Editing an antibody Fv against NapD

The target was the chaperone NapD from Sutterella.

Target sequence: MNCSAVLVVARPGRLDAAAEAVAQVEGVFVHQRDEDHDRLICTIEAETEREEVARFNAVSRLEPVLDASLLSHYVGLDADE

Starting Fv, with VH and VL each numbered sequentially: VH: QVQLQESGPGLVAPSQSLSITCTVSGFSLSDYDVNWVRQPPGKGLEWLGMIEDDGDIYYNSALKSRLSISKDNSKSQVFLKMNSLHTDDTARYYCARELFNILAYWGQGTTVTVSS VL: DIVLTQSPASLSASVGETVTITCRASGNVGIKLAWYQQKQGKSPQLLVYYTSLLADGVPSRFSGSGSGTQYSLKINSLQPDDFGSYYCQHSYGNTVTFGGGTKLEIK

All structures and changes in binding described here were predicted by a model, and none was measured.

The first candidate carried VL Y50L, in CDR-L2, where the tyrosine rested against target Ser69 and Leu70. The edit's predicted effect was to weaken binding greatly. The model could not place the variant with confidence, which suggested that hydrophobicity alone was no substitute for the tyrosine's size and shape.

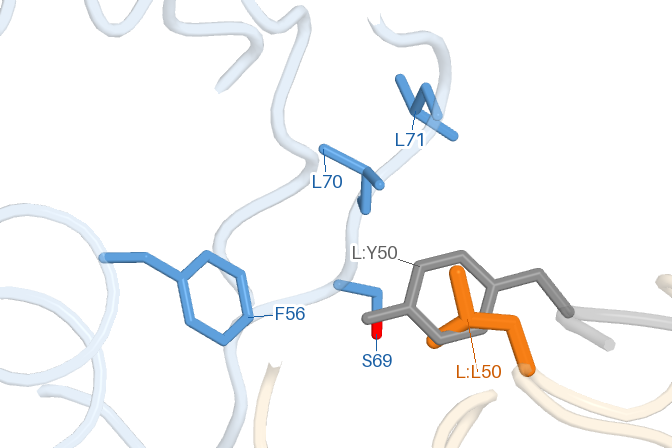
VL Y50L is shown with target Phe56, Ser69, Leu70 and Leu71, with the old side chain gray, the new one orange and target residues blue. Only one of the repeated predictions is pictured each time, with dashes for its possible hydrogen bonds; the text counts only contacts that most of the models share.

VL K32N replaced a CDR-L1 lysine that lay against target Asp67 and Ser69, formed a salt bridge with Asp67 and hydrogen-bonded to the Ala68 backbone. With asparagine there, predicted affinity was far lower. No reliable pose emerged, but a short, neutral amide cannot form a salt bridge and probably could not reach that backbone.

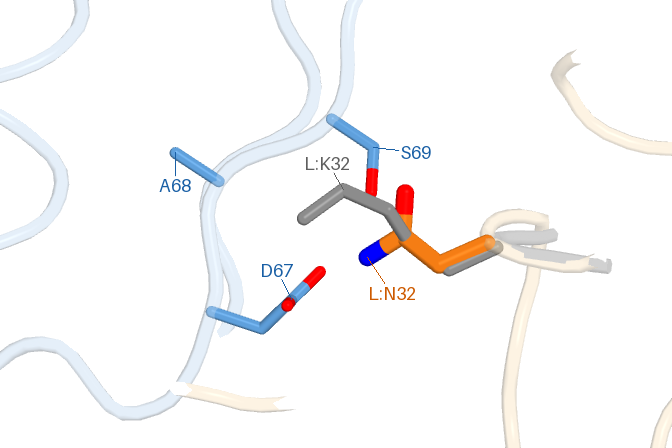
VL K32N is overlaid on the earlier pose beside target Asp67, Ala68 and Ser69.

VH N101A changed a CDR-H3 asparagine that only grazed target Phe56 and Ala68. The model estimated that the edit sharply diminished binding, and it found no convincing pose. Such light contacts did not explain the loss; the asparagine may have helped shape its loop.

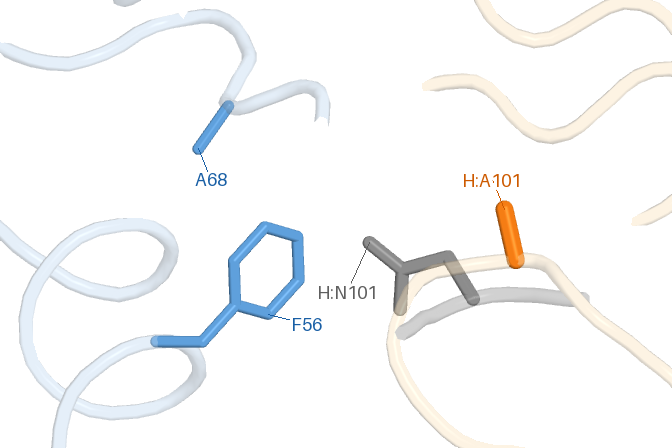
VH N101A is overlaid on the earlier pose beside target Phe56 and Ala68.

VL G93Q added a side chain in CDR-L3, where the glycine backbone hydrogen-bonded to target Asp67. Of the starting sequence and this candidate, the better predicted binder was the candidate, which became the working design. VL Gln93 lost the hydrogen bond and only brushed target Arg11 and Leu66. Elsewhere, VH Phe100 gained contact with target His73, VL Tyr49 with target Leu70, and VL Leu53 with target Ser72, while VL Lys32 kept its polar bonds but lost its packing against target Asp67 and Ser69. The benefit may therefore have come from a shift in how the Fv sat along the target strand.

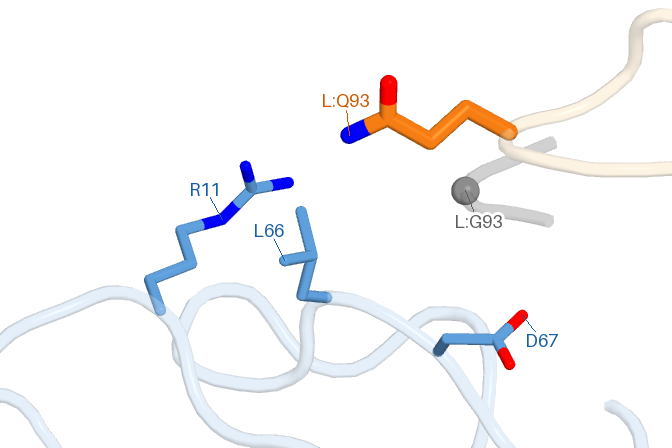
VL G93Q is shown with target Arg11, Leu66 and Asp67.

VL K32N was then tried on this working design, in which the lysine still bonded to target Asp67 and the Ala68 backbone. The edit made the Fv far less sticky toward NapD in the model, again without a trustworthy pose. Since the lysine's packing had already gone, its charge and reach were the likely source of its value.

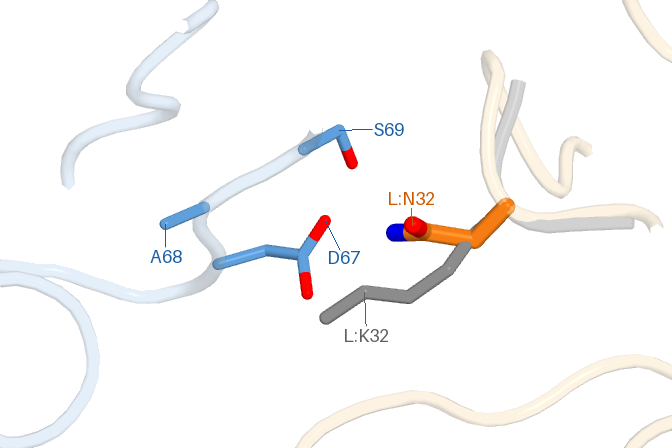
VL K32N is overlaid on the earlier pose near target Asp67, Ala68 and Ser69.

The next candidate combined VH L99H and VH N101F in CDR-H3. The leucine lay against target Glu49, and the asparagine lightly touched target Phe56, Asn57 and Ala68. Together the edits were predicted to weaken binding severely, and the pose was uncertain. A more polar residue at 99 or a bulky ring at 101 might have disturbed the loop, but neither could be blamed alone.

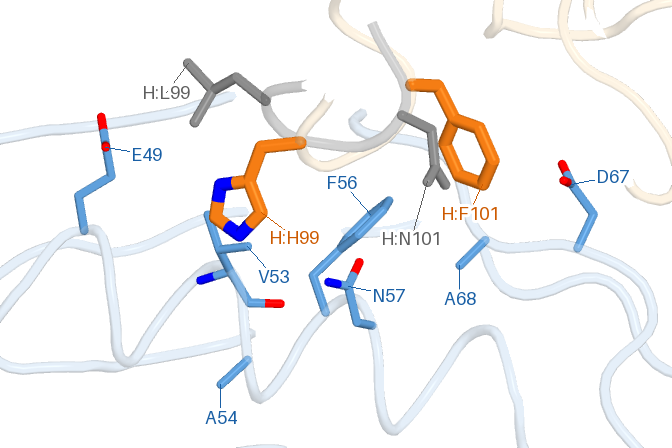
VH L99H and N101F are overlaid on the earlier pose among target residues including Glu49, Phe56, Asn57 and Ala68.

VH L103M altered a CDR-H3 leucine that had no consistent contact with the target. Once methionine was in the sequence, computed affinity was much lower, and the Fv could not be placed reliably. Contacts offered no explanation, though the branched leucine may have supported the base of the loop.

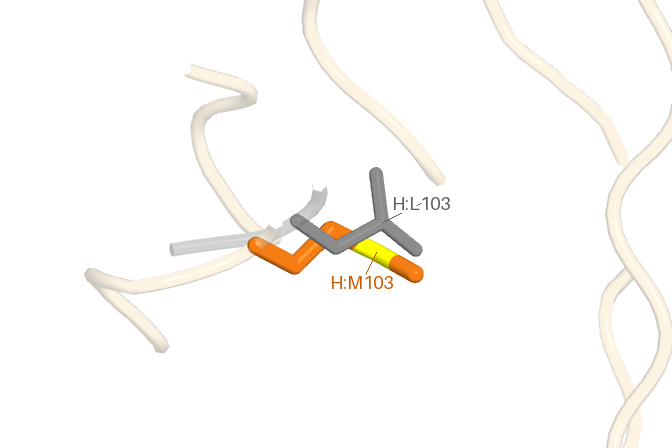
VH L103M is shown with no target residue near enough to draw.

VH Y32I replaced a CDR-H1 tyrosine that hydrogen-bonded to target Glu49 and leaned on Val53. By the model's estimate, binding fell steeply. There was no dependable pose to inspect, but isoleucine lacks both the hydroxyl and the long, flat ring that probably let tyrosine engage a polar and a nonpolar site on the same helix.

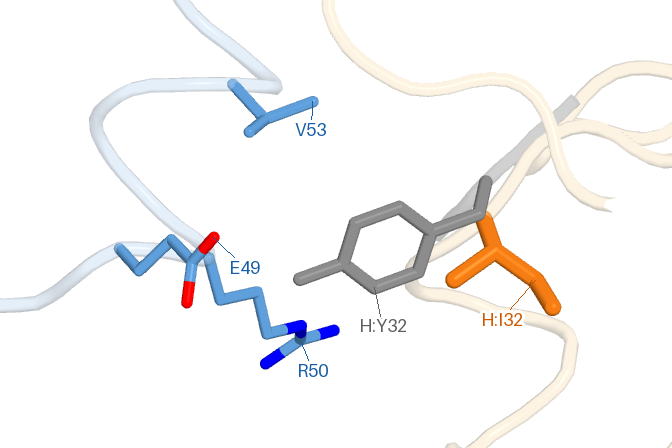
VH Y32I is shown with target Glu49, Arg50 and Val53.

VL Y50W put a larger aromatic in place of the tyrosine against target Ser69 and Leu70. Of the two sequences, the working design was by far the better predicted binder. The variant had no well-defined pose. Aromatic character was apparently not enough, perhaps because the wider indole fitted poorly against the strand.

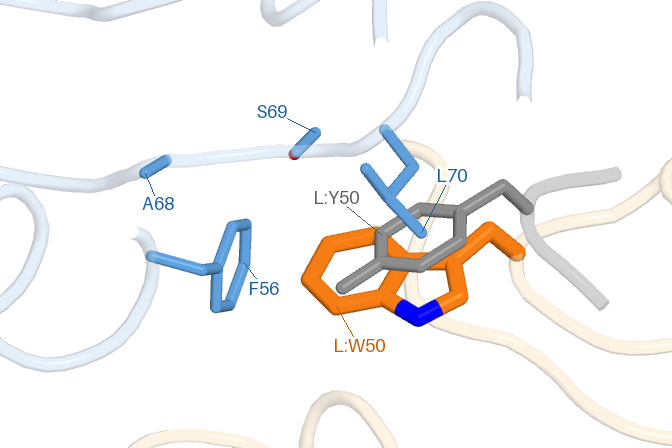
VL Y50W is shown with target Phe56, Ala68, Ser69 and Leu70.

VH D31G removed a CDR-H1 side chain that lay against target Arg50 and formed a salt bridge with it. This rendered the modelled Fv much less sticky toward the target and left its placement unclear. Losing the charge pair was a plausible cause, and glycine may also have loosened the loop.

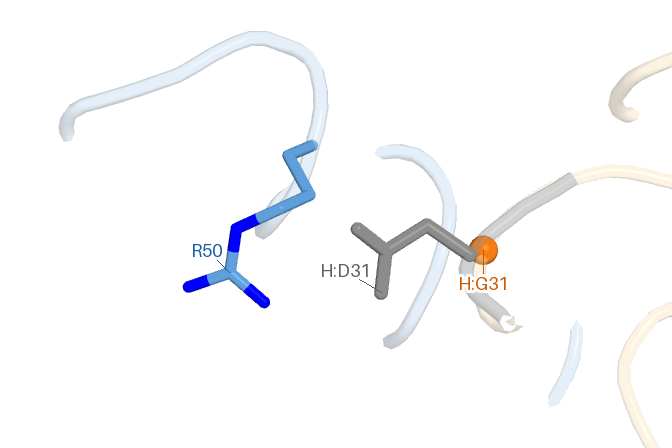
VH D31G is overlaid on the earlier pose beside target Arg50.

VH E52Q neutralized a CDR-H2 glutamate that formed a salt bridge with target Arg61. Its predicted effect was to strengthen binding, and it joined VL G93Q in the working design. The glutamine made only glancing contact with Arg61, so the contacts did not account for the gain. With VH Asp33, Asp53 and Asp54 nearby, removing a charge may have eased repulsion within an acidic cluster.

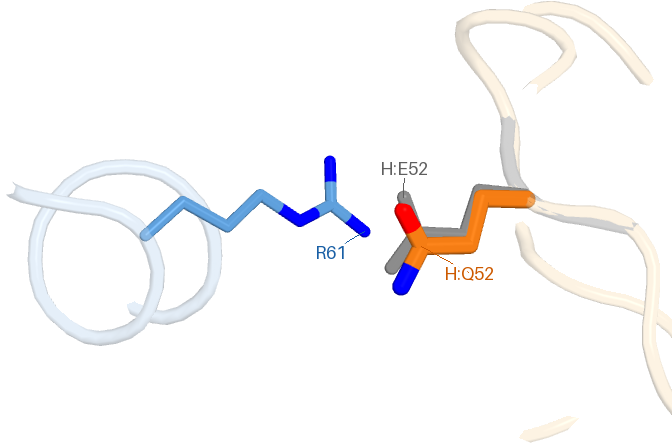
VH E52Q is shown with target Arg61.

VL Y50M exchanged the tyrosine on target Ser69 and Leu70 for a flexible side chain. With this edit in place, predicted affinity was lower, and the tyrosine stayed. Methionine kept both contacts, while VL Lys32 gained packing against target Ser69, and VL Tyr92 against target Leu66 and Asp67. More contacts thus did not guarantee a better prediction. Methionine may have adapted to the site better than leucine or tryptophan while still falling short of tyrosine's fit.

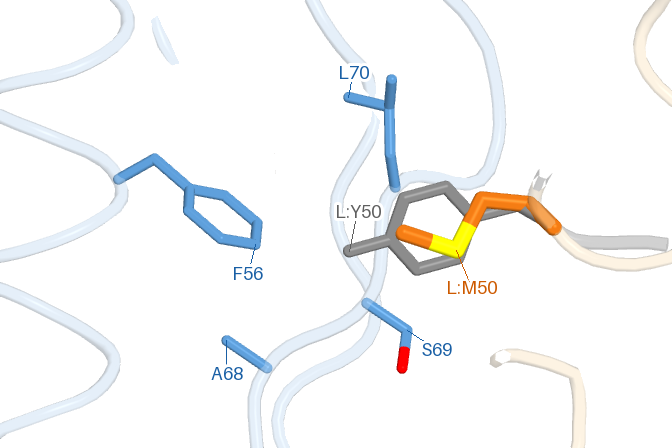
VL Y50M is shown with target Phe56, Ala68, Ser69 and Leu70.

VH Y32V put a small branched residue in place of the tyrosine that bonded to target Glu49 and touched Val53. The model estimated a large loss of binding and gave no firm pose. As with isoleucine, the missing ring and hydroxyl were the likely reason.

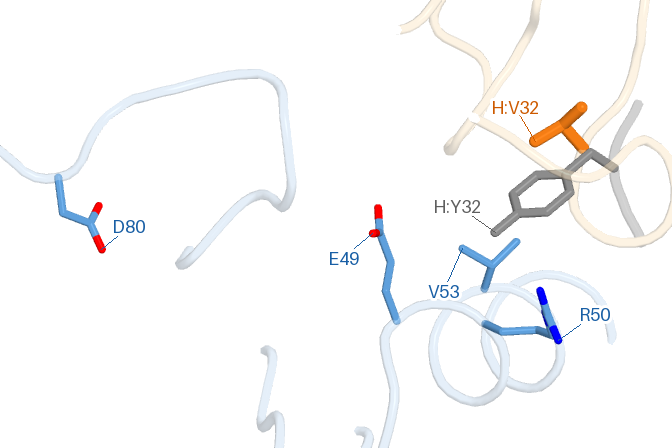
VH Y32V is shown with target Glu49, Arg50, Val53 and Asp80.

VH D33E lengthened a CDR-H1 acid that formed a salt bridge with target Arg61. Neither this candidate nor the working design was clearly the better predicted binder, so the aspartate stayed. Glutamate kept the bridge and added a hydrogen bond to target Asn57; VH Asp54 also paired with target Arg61, and VL Lys32 met target Ser69. The position seemed to accept either length of acid.

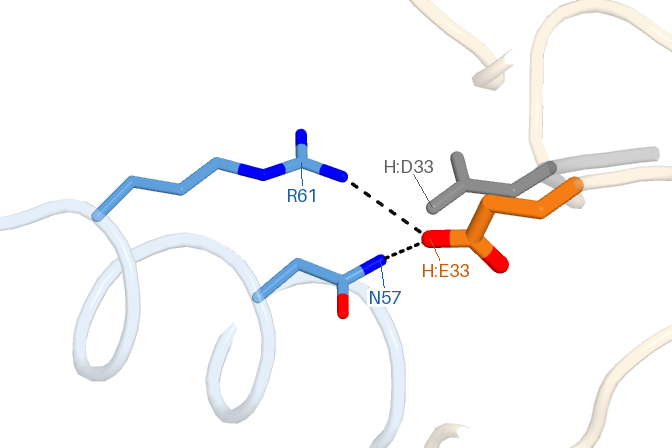
VH D33E is shown with target Asn57 and Arg61.

VL I31L and VL Y92F came together. The CDR-L1 isoleucine rested on target Ser69 and Leu71, and the CDR-L3 tyrosine only skimmed target Leu66. The pair made the Fv stickier toward NapD in the model, and both edits were kept. VL Leu31 retained the isoleucine's contacts, VL Phe92 settled against target Leu66 and Asp67, and VL Lys32 regained its packing against Asp67. Dropping the hydroxyl or moving the aliphatic branch may have allowed a closer fit, but neither edit was tested alone.

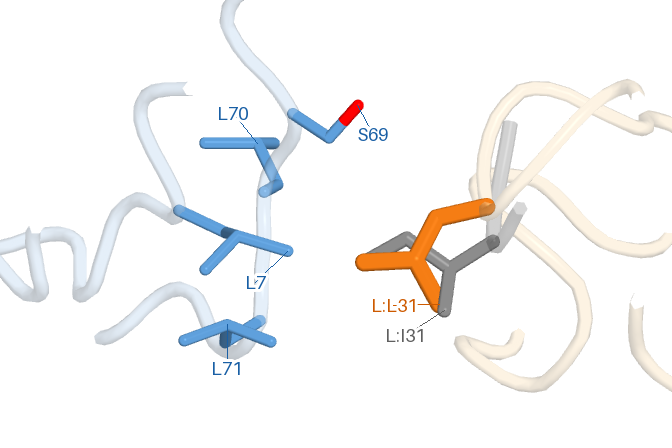
VL I31L is shown with target Leu7, Ser69, Leu70 and Leu71.

The best design overall carried VH E52Q with VL I31L, Y92F and G93Q. It had a confidently modelled interface and was predicted to bind far better than the start.

Final sequence: VH: QVQLQESGPGLVAPSQSLSITCTVSGFSLSDYDVNWVRQPPGKGLEWLGMIQDDGDIYYNSALKSRLSISKDNSKSQVFLKMNSLHTDDTARYYCARELFNILAYWGQGTTVTVSS VL: DIVLTQSPASLSASVGETVTITCRASGNVGLKLAWYQQKQGKSPQLLVYYTSLLADGVPSRFSGSGSGTQYSLKINSLQPDDFGSYYCQHSFQNTVTFGGGTKLEIK

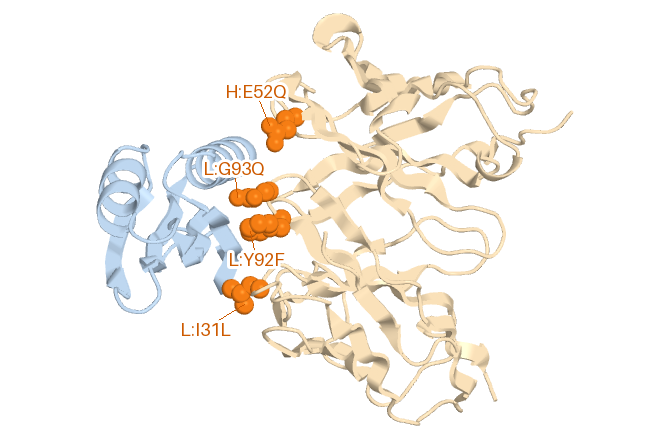
The final complex is shown with the target pale blue, the binder pale orange and the side chains that differ from the start as orange spheres.

Against the target's helical surface, the predictions favored an Fv that paired charges around an aromatic core. VH Phe100, which was never edited, lay against target Glu52, Val53, Phe56, Leu70 and His73. Nearby, an acid at VH 31 suited target Arg50, and tyrosine at VH 32 suited target Glu49 and Val53, with VH Arg97 and Leu99 also meeting Glu49. Target Arg61 was served by acids at VH 33 and 53, with neutral glutamine preferred to glutamate at VH 52.

Along the target strand, the predictions favored lysine at VL 32 for target Asp67 and the Ala68 backbone, and tyrosine at VL 50 for target Ser69 and Leu70. They also favored glutamine at VL 93 and, as a pair, VL Leu31 and Phe92. They argued against trading VH Tyr32 or VL Tyr50 for other hydrophobic residues, stripping the charged side chains from VH 31 or VL 32, or treating CDR-H3 residues such as VH Asn101 and Leu103 as free to change because they made little contact with the target.